The binder covers a face of beta sheet on elongation factor 1-beta from the TACK group of archaea. Leucines and an isoleucine form a greasy patch there, bordered by charged and polar side chains.

Target sequence: MGKVLVLVRLLPEDVETTPETLLERVKEKLPEIYEVLRHQAEPIAFGLQALRMIIAMPEEYIGGTNELEEILSQVQGVSQVDVLNVSRAL

Starting design, a 64-residue minibinder: SEEEFIKEVIREYLEQGGDIDEDELQDILMEEGEKVYGFKTEEERREFQDAAWVNVTEVELEQN

This is the structural model for those sequences.
């Protein structure tokens, strides 16, 4: 009780931007209240790979995922942010 | 719902009392989900897989 897990997918802007690079930039930019728990690469097409992440955030955070999405969209090399799943404790 | 189904399967797994193996639990969830839902499209399978992955991750988070 106290954490919400958010599954996000980051699409890169070009083939030179790798999931590993995106993950490093995400970890540098994310405020301390967010924690990347899991990640995996997702092949899309023609050498492009998306970064999928499960990120923990405080349950009491009023803004929901909107602030997280904004932060991630500002990471260098990210062309699109998709929120694929949100899990809350019952 | 799929989320409630996933949580129920996880709860039963945890009641067995053994060491938790996240890869095994993920596999169990996908096997049980296939039996119940029959995933007719890759989109349906992926959505369930994603929900399962998040819930399995939550189990590990609670351990720490």
């Amino acid at each position: 009780m106290g954490k919400v897990l958010v599954l996000v997918r980051l699409l890169p802007e070009d083939v030179e931007t790798t999931p590993e690079t995106l993950l490093e930039r995400v970890k540098e930019k994310l405020p301390e209240i967010y924690e990347v728990l899991r990640h995996q690469a997702e092949p899309i097409a023609f050498g492009l790979q998306a970064l999928r992440m499960i990120i923990a955030m405080p349950e009491e955070y009023i803004g929901g995922t909107n602030e997280l999405e904004e932060i991630l969209s500002q990471v260098q090399g990210v062309s699109q942010v998709d929120v694929l799943n949100v899990s809350r404790a019952l | 719902s799929e989320e409630e189904f996933i949580k129920e399967v996880i709860r039963e797994y945890l009641e067995q009392g053994g060491d938790i193996d996240e890869d095994e639990l993920q596999d169990i969830l996908m096997e049980e989900g296939e039996k119940v839902y029959g995933f007719k499209t890759e989109e349906e399978r992926r959505e369930f897989q994603d929900a399962a992955w998040v819930n399995v991750t939550e189990v590990e988070l609670e351990q720490n």

The binder's third helix lays W53, V54 and T57 across the target's L5, L7, L37 and I54. Nearby, binder E22 and E60 form salt bridges with target R38, and binder D50 pairs with target R52.

Nothing here is measured in a lab: the structures are computed, and each outcome is a model's judgment of the interface. Every round makes swaps in the best binder so far, the parent, and they carry forward only if the variant comes out ahead.

What happens with A to P at position 51, E to D at 60 and L to A at 61, all in helix 3? Predicted affinity falls steeply, and the model cannot place the binder reliably. Proline probably disrupts the helix, while the shorter aspartate may struggle to reach target R38. The round cannot separate these effects.

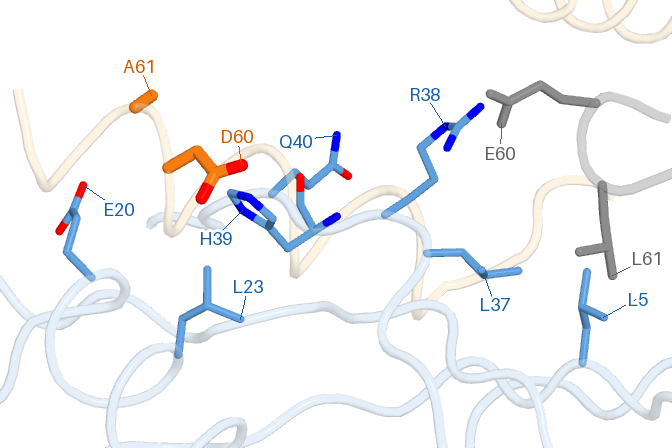
E to D at 60 and L to A at 61, overlaid on the parent's pose near target L5, L37 and R38, with old side chains gray, new ones orange and target residues blue. Only one of the repeated predictions is pictured each time, with dashes for its possible hydrogen bonds; only those that persist from model to model count as bonds in the text.

How about N to Q at position 55, E to M at 58 and L to Q at 61? This variant comes out ahead in the prediction and becomes the parent. The old helix 3 side chains only grazed the target. Now Q55 hydrogen-bonds to target S87, M58 lies against target L5, S87, R88 and A89, and Q61 rests on target L37. Methionine plausibly suits the greasy edge better than glutamate, though any of the swaps could contribute.

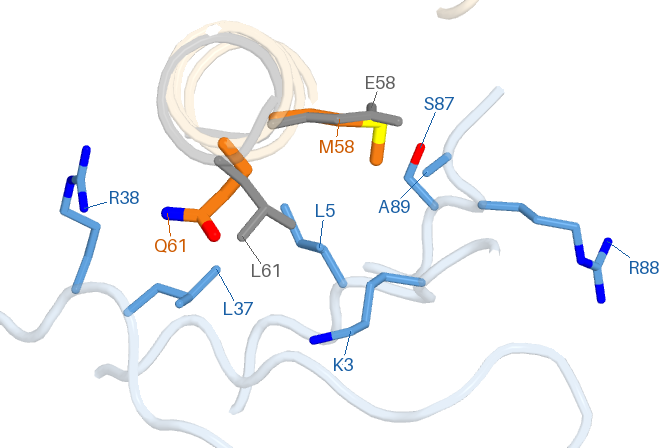
E to M at 58 and L to Q at 61, with target L5, L37, S87, R88 and A89.

What comes of A to S at position 51, V to D at 54 and T to D at 57? The design lands far behind in the prediction, with no trustworthy binding pose. Binder V54 and T57 both sat against target L5 and I54, where burying negative charges is likely to be costly.

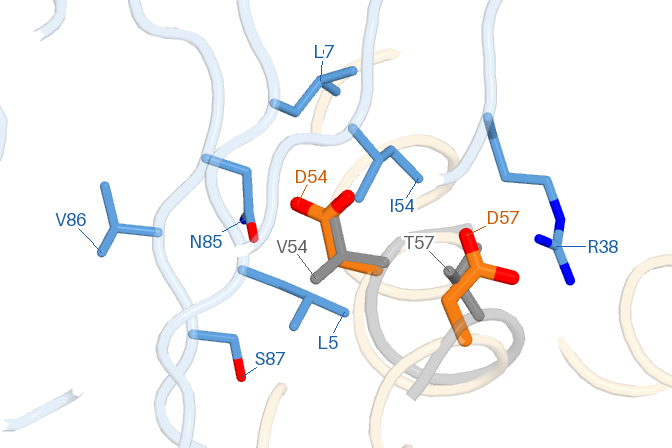
V to D at 54 and T to D at 57, overlaid on the parent's pose by target L5, L7 and I54.

Where do E to L at position 22, D to N at 50 and V to I at 54 lead? Predicted affinity falls. From helix 2, L22 only brushes target R38, and N50 trades the salt bridge to target R52 for a hydrogen bond. The new isoleucine reaches target V6, V86 and S87 but leaves L7. The lost charge pairs may outweigh any added packing.

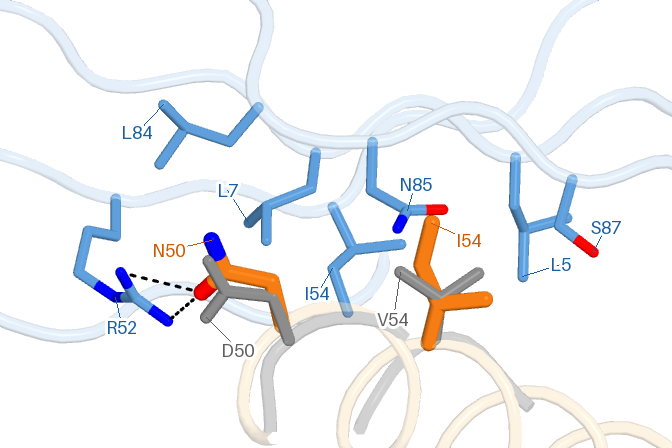
V to I at 54 and D to N at 50, with target L5, L7, R52 and N85.

What about A to S at position 51, V to Q at 54 and Q to R at 61? Predicted affinity drops sharply, and no convincing complex forms. Glutamine would put a polar amide on the target's greasy patch, and arginine would add positive charge near target K3 and R38. Either might be responsible.

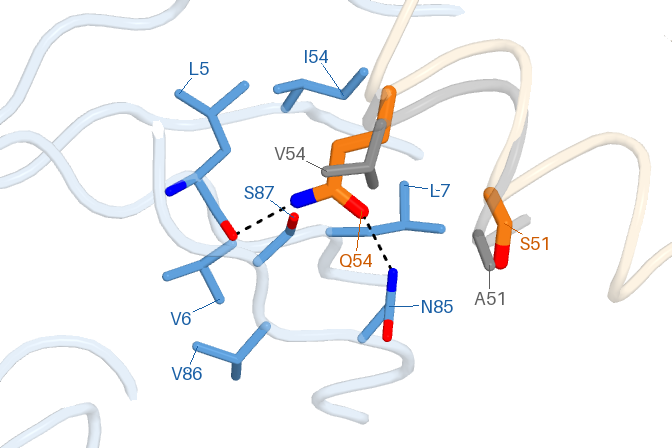
V to Q at 54 and A to S at 51, with target L5, L7, I54 and N85.

What does K to R at position 7, in helix 1, do alone? Predicted affinity rises, and the swap is kept. The lysine only skimmed target R88 and L90, whereas the arginine hydrogen-bonds to the backbone of R88 and leans on L90. Its longer reach and broad guanidinium group probably make the difference.

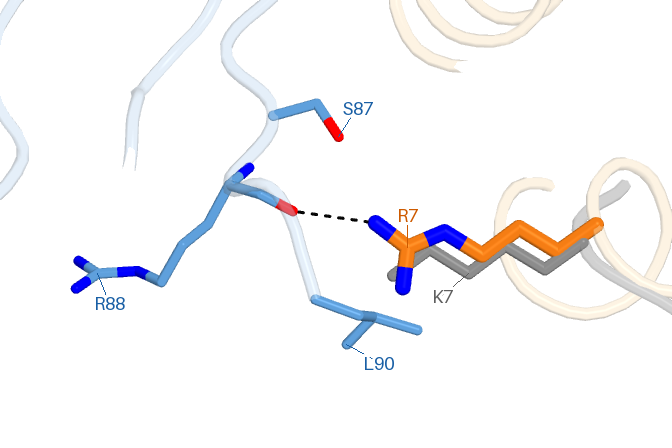
K to R at 7, beside target S87, R88 and L90.

How do E to T at position 2, T to I at 57 and Q to L at 63 fare? They come out ahead in the prediction, giving a new parent. Binder positions 2 and 63 make no lasting target contact. I57 meets the same target residues as the threonine, L5, L37, R38 and I54, and a fully nonpolar side chain may suit them better, though this swap is not isolated. The gain comes despite binder R7 losing its backbone hydrogen bond and W53 leaving target H39.

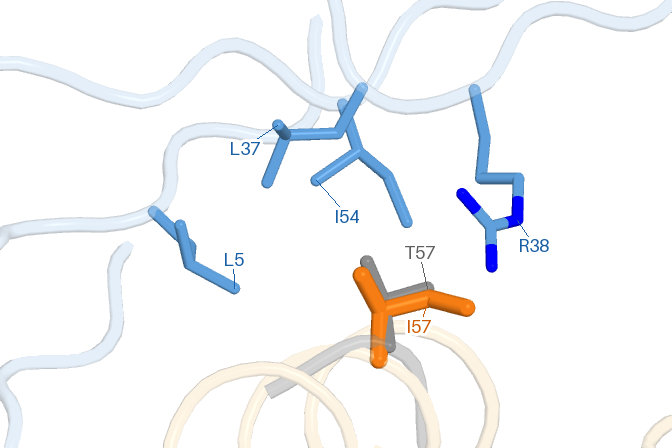
T to I at 57, among target L5, L37, R38 and I54.

What follows from E to D at position 3, D to N at 50 and E to D at 62? Predicted affinity takes a large fall. The shortened acids near the binder's ends lose their faint contacts. N50 still lies on target L7 but again offers target R52 only a hydrogen bond, which hints that the charge matters.

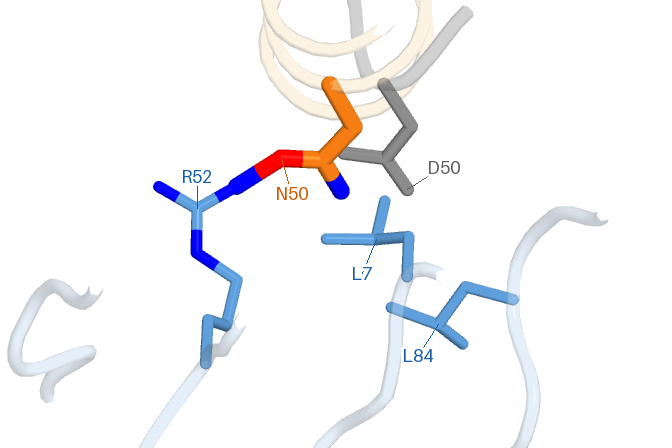
D to N at 50, with target L7, R52 and L84.

And E to D at position 22, W to P at 53 and Q to L at 61? This variant trails far behind in the prediction, its placement uncertain. Proline removes the large ring that covered target L7, R38 and I54 and probably distorts helix 3, making it the main suspect.

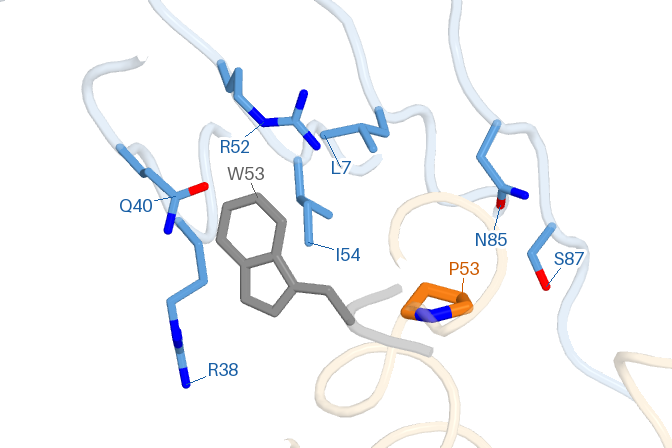
W to P at 53, overlaid on the parent's pose near target L7, R38 and I54.

Does Q to E at position 55 change anything? Predicted affinity falls. The glutamate keeps the hydrogen bond from helix 3 to target S87, and binder R7 even regains its bond to the backbone of target R88. The contacts don't explain this loss.

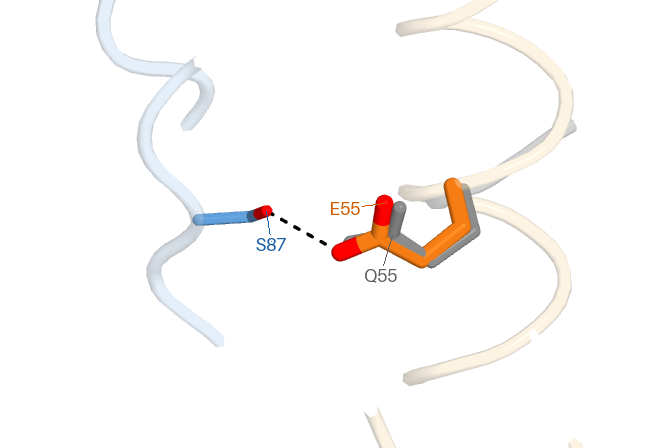
Q to E at 55, next to target S87.

What is the effect of R to F at position 46, A to V at 51 and I to G at 57? The prediction puts the design far behind, without a dependable pose. Removing R46 ends a close approach to the like-charged target R9. Glycine, however, strips away the side chain that met target L5, L37 and I54, and likely loosens helix 3.

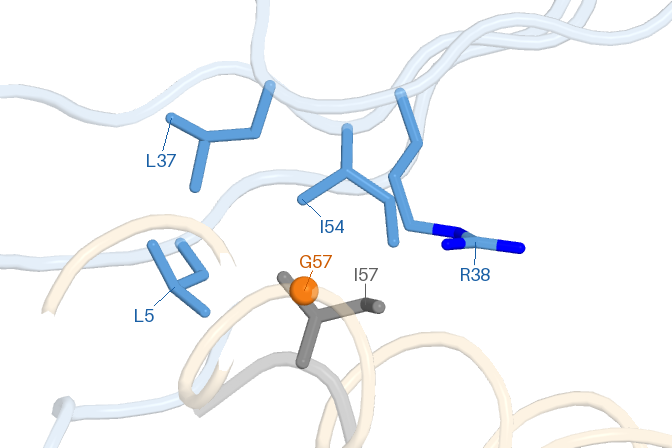
I to G at 57, with target L5, L37, R38 and I54.

How does the binder take E to S at position 3, I to L at 57 and Q to I at 61? Predicted affinity falls a long way. L57 keeps the isoleucine's neighbors, I61 lies on target L5 instead of L37, and S3 loses a light touch on target V86 and S87. Side-chain shape may matter, but such modest shifts hardly explain the size of the drop.

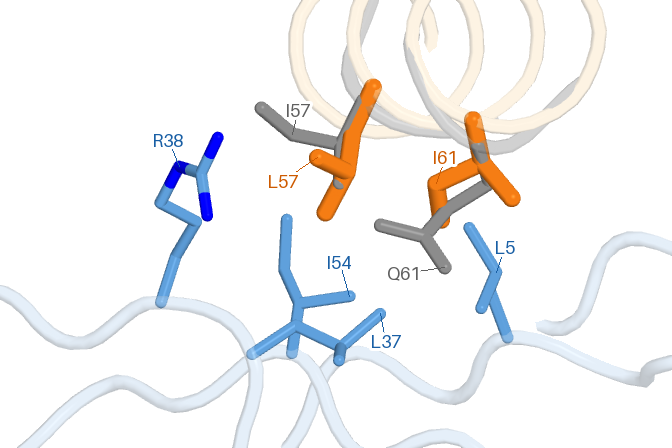
I to L at 57 and Q to I at 61, with target L5, L37, R38 and I54.

What if the swaps are E to T at position 22, A to Q at 51 and Q to L at 61? The variant comes out far behind in the prediction. T22 gives up the salt bridge to target R38, L61 meets target K3 instead of L37, and binder I57 slips off target L5. Q51 still only grazes target N85, so the lost charge pair and shifted packing are the likelier causes.

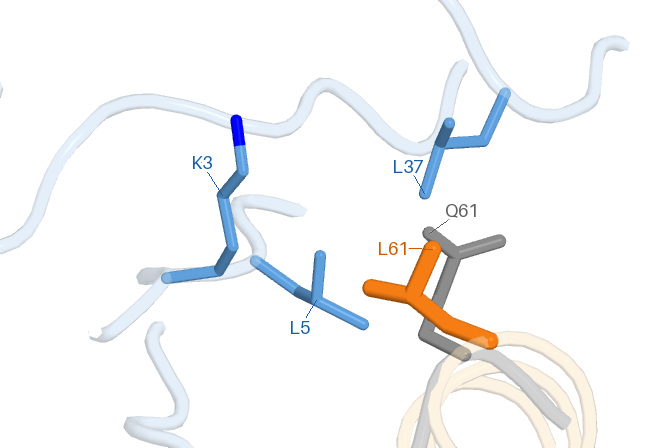
Q to L at 61, with target K3, L5 and L37.

How does D to Y at position 50 compare? Predicted affinity plunges. The tyrosine lies against target L7 and R52 but cannot form the salt bridge, and binder V54 loses target L5 and N85. New contacts from binder W53 to target H39 and binder Q61 to target K3 do not compensate. This spot appears to prefer a small acid.

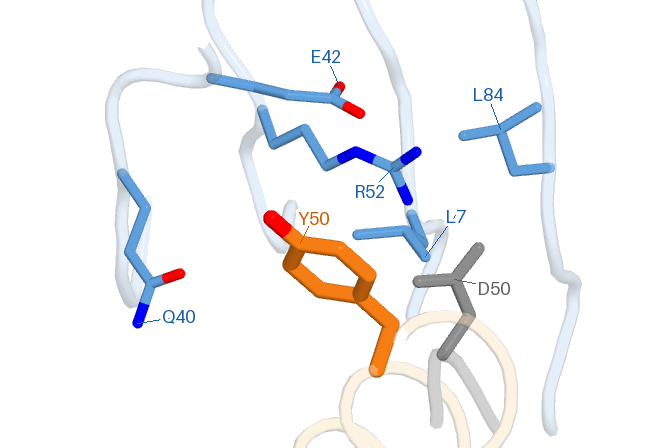
D to Y at 50, with target L7, R52 and L84.

What about E to R at position 60 alone? It ends up far behind in the prediction, and the model finds no settled way to dock it. The glutamate paired with target R38, so reversing its charge probably turns attraction into repulsion.

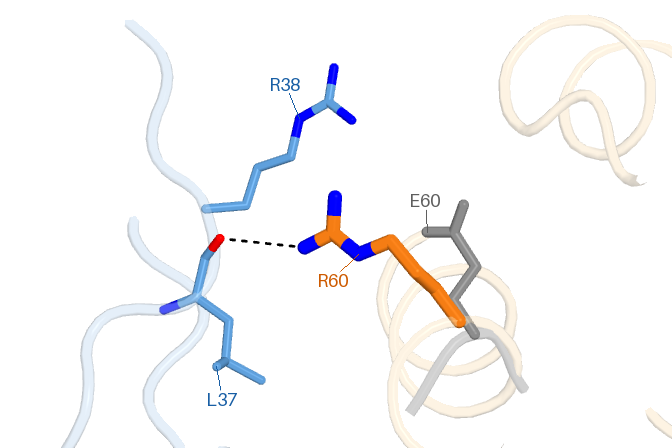
E to R at 60, beside target L37 and R38.

Where does W to Q at position 53 leave the design? Predicted affinity is much lower. Tryptophan spanned target L7, R38 and I54, while glutamine reaches only I54, and binder V54 loses its own contact with that residue. The broad ring seems both to cover the patch and to help seat the helix.

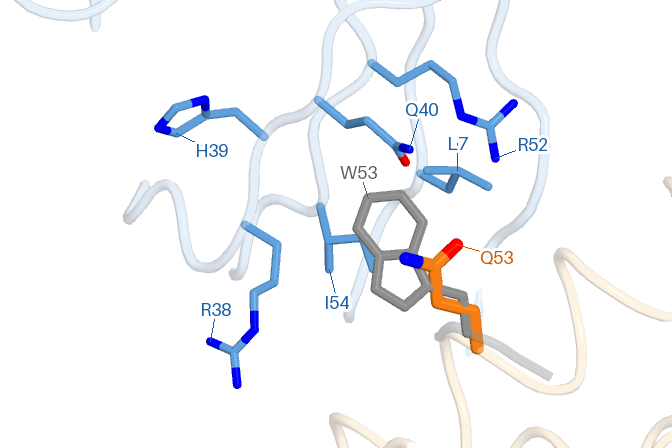
W to Q at 53, with target L7, R38 and I54.

What do E to Q at position 3, E to R at 22 and Q to R at 61 bring? Predicted affinity falls heavily, and no reliable pose emerges. Each swap makes the binder more positive against an arginine-rich surface, and R22 replaces a partner of target R38, so repulsion is a reasonable guess.

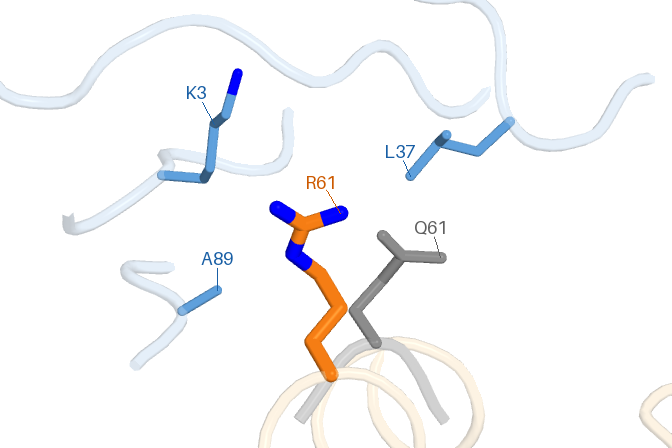
Q to R at 61, with target K3, L37 and A89.

The best design overall comes from the seventh round and stands far ahead of the start in the prediction, with a confidently modelled interface. Its new residues are T2, R7, Q55, I57, M58, Q61 and L63.

Final sequence: STEEFIREVIREYLEQGGDIDEDELQDILMEEGEKVYGFKTEEERREFQDAAWVQVIMVEQELN

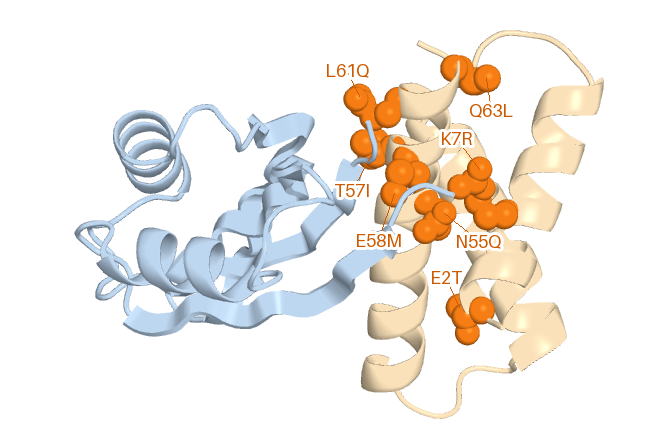
The final complex, with the target pale blue, the binder pale orange and side chains changed from the start as orange spheres.

Against this target, the predictions favor a helix with a nonpolar stripe over the sheet: a large aromatic at binder position 53, valine at 54, isoleucine at 57 and methionine at 58, the last two supported only alongside other swaps. They also favor acids at 22 and 60 facing target R38, and aspartate at 50 facing target R52. At the binder's edges, arginine is preferred to lysine at 7 and glutamine to glutamate at 55, while glutamine at 61 fits against target L37 but is never tested alone.

The predictions argue against shrinking the binder's W53, or neutralizing or reversing the acids that meet the target's arginines. With less certainty, since these swaps come in groups, they also disfavor proline or glycine within helix 3, polar side chains at 54, a charge at 57 and arginine at 61.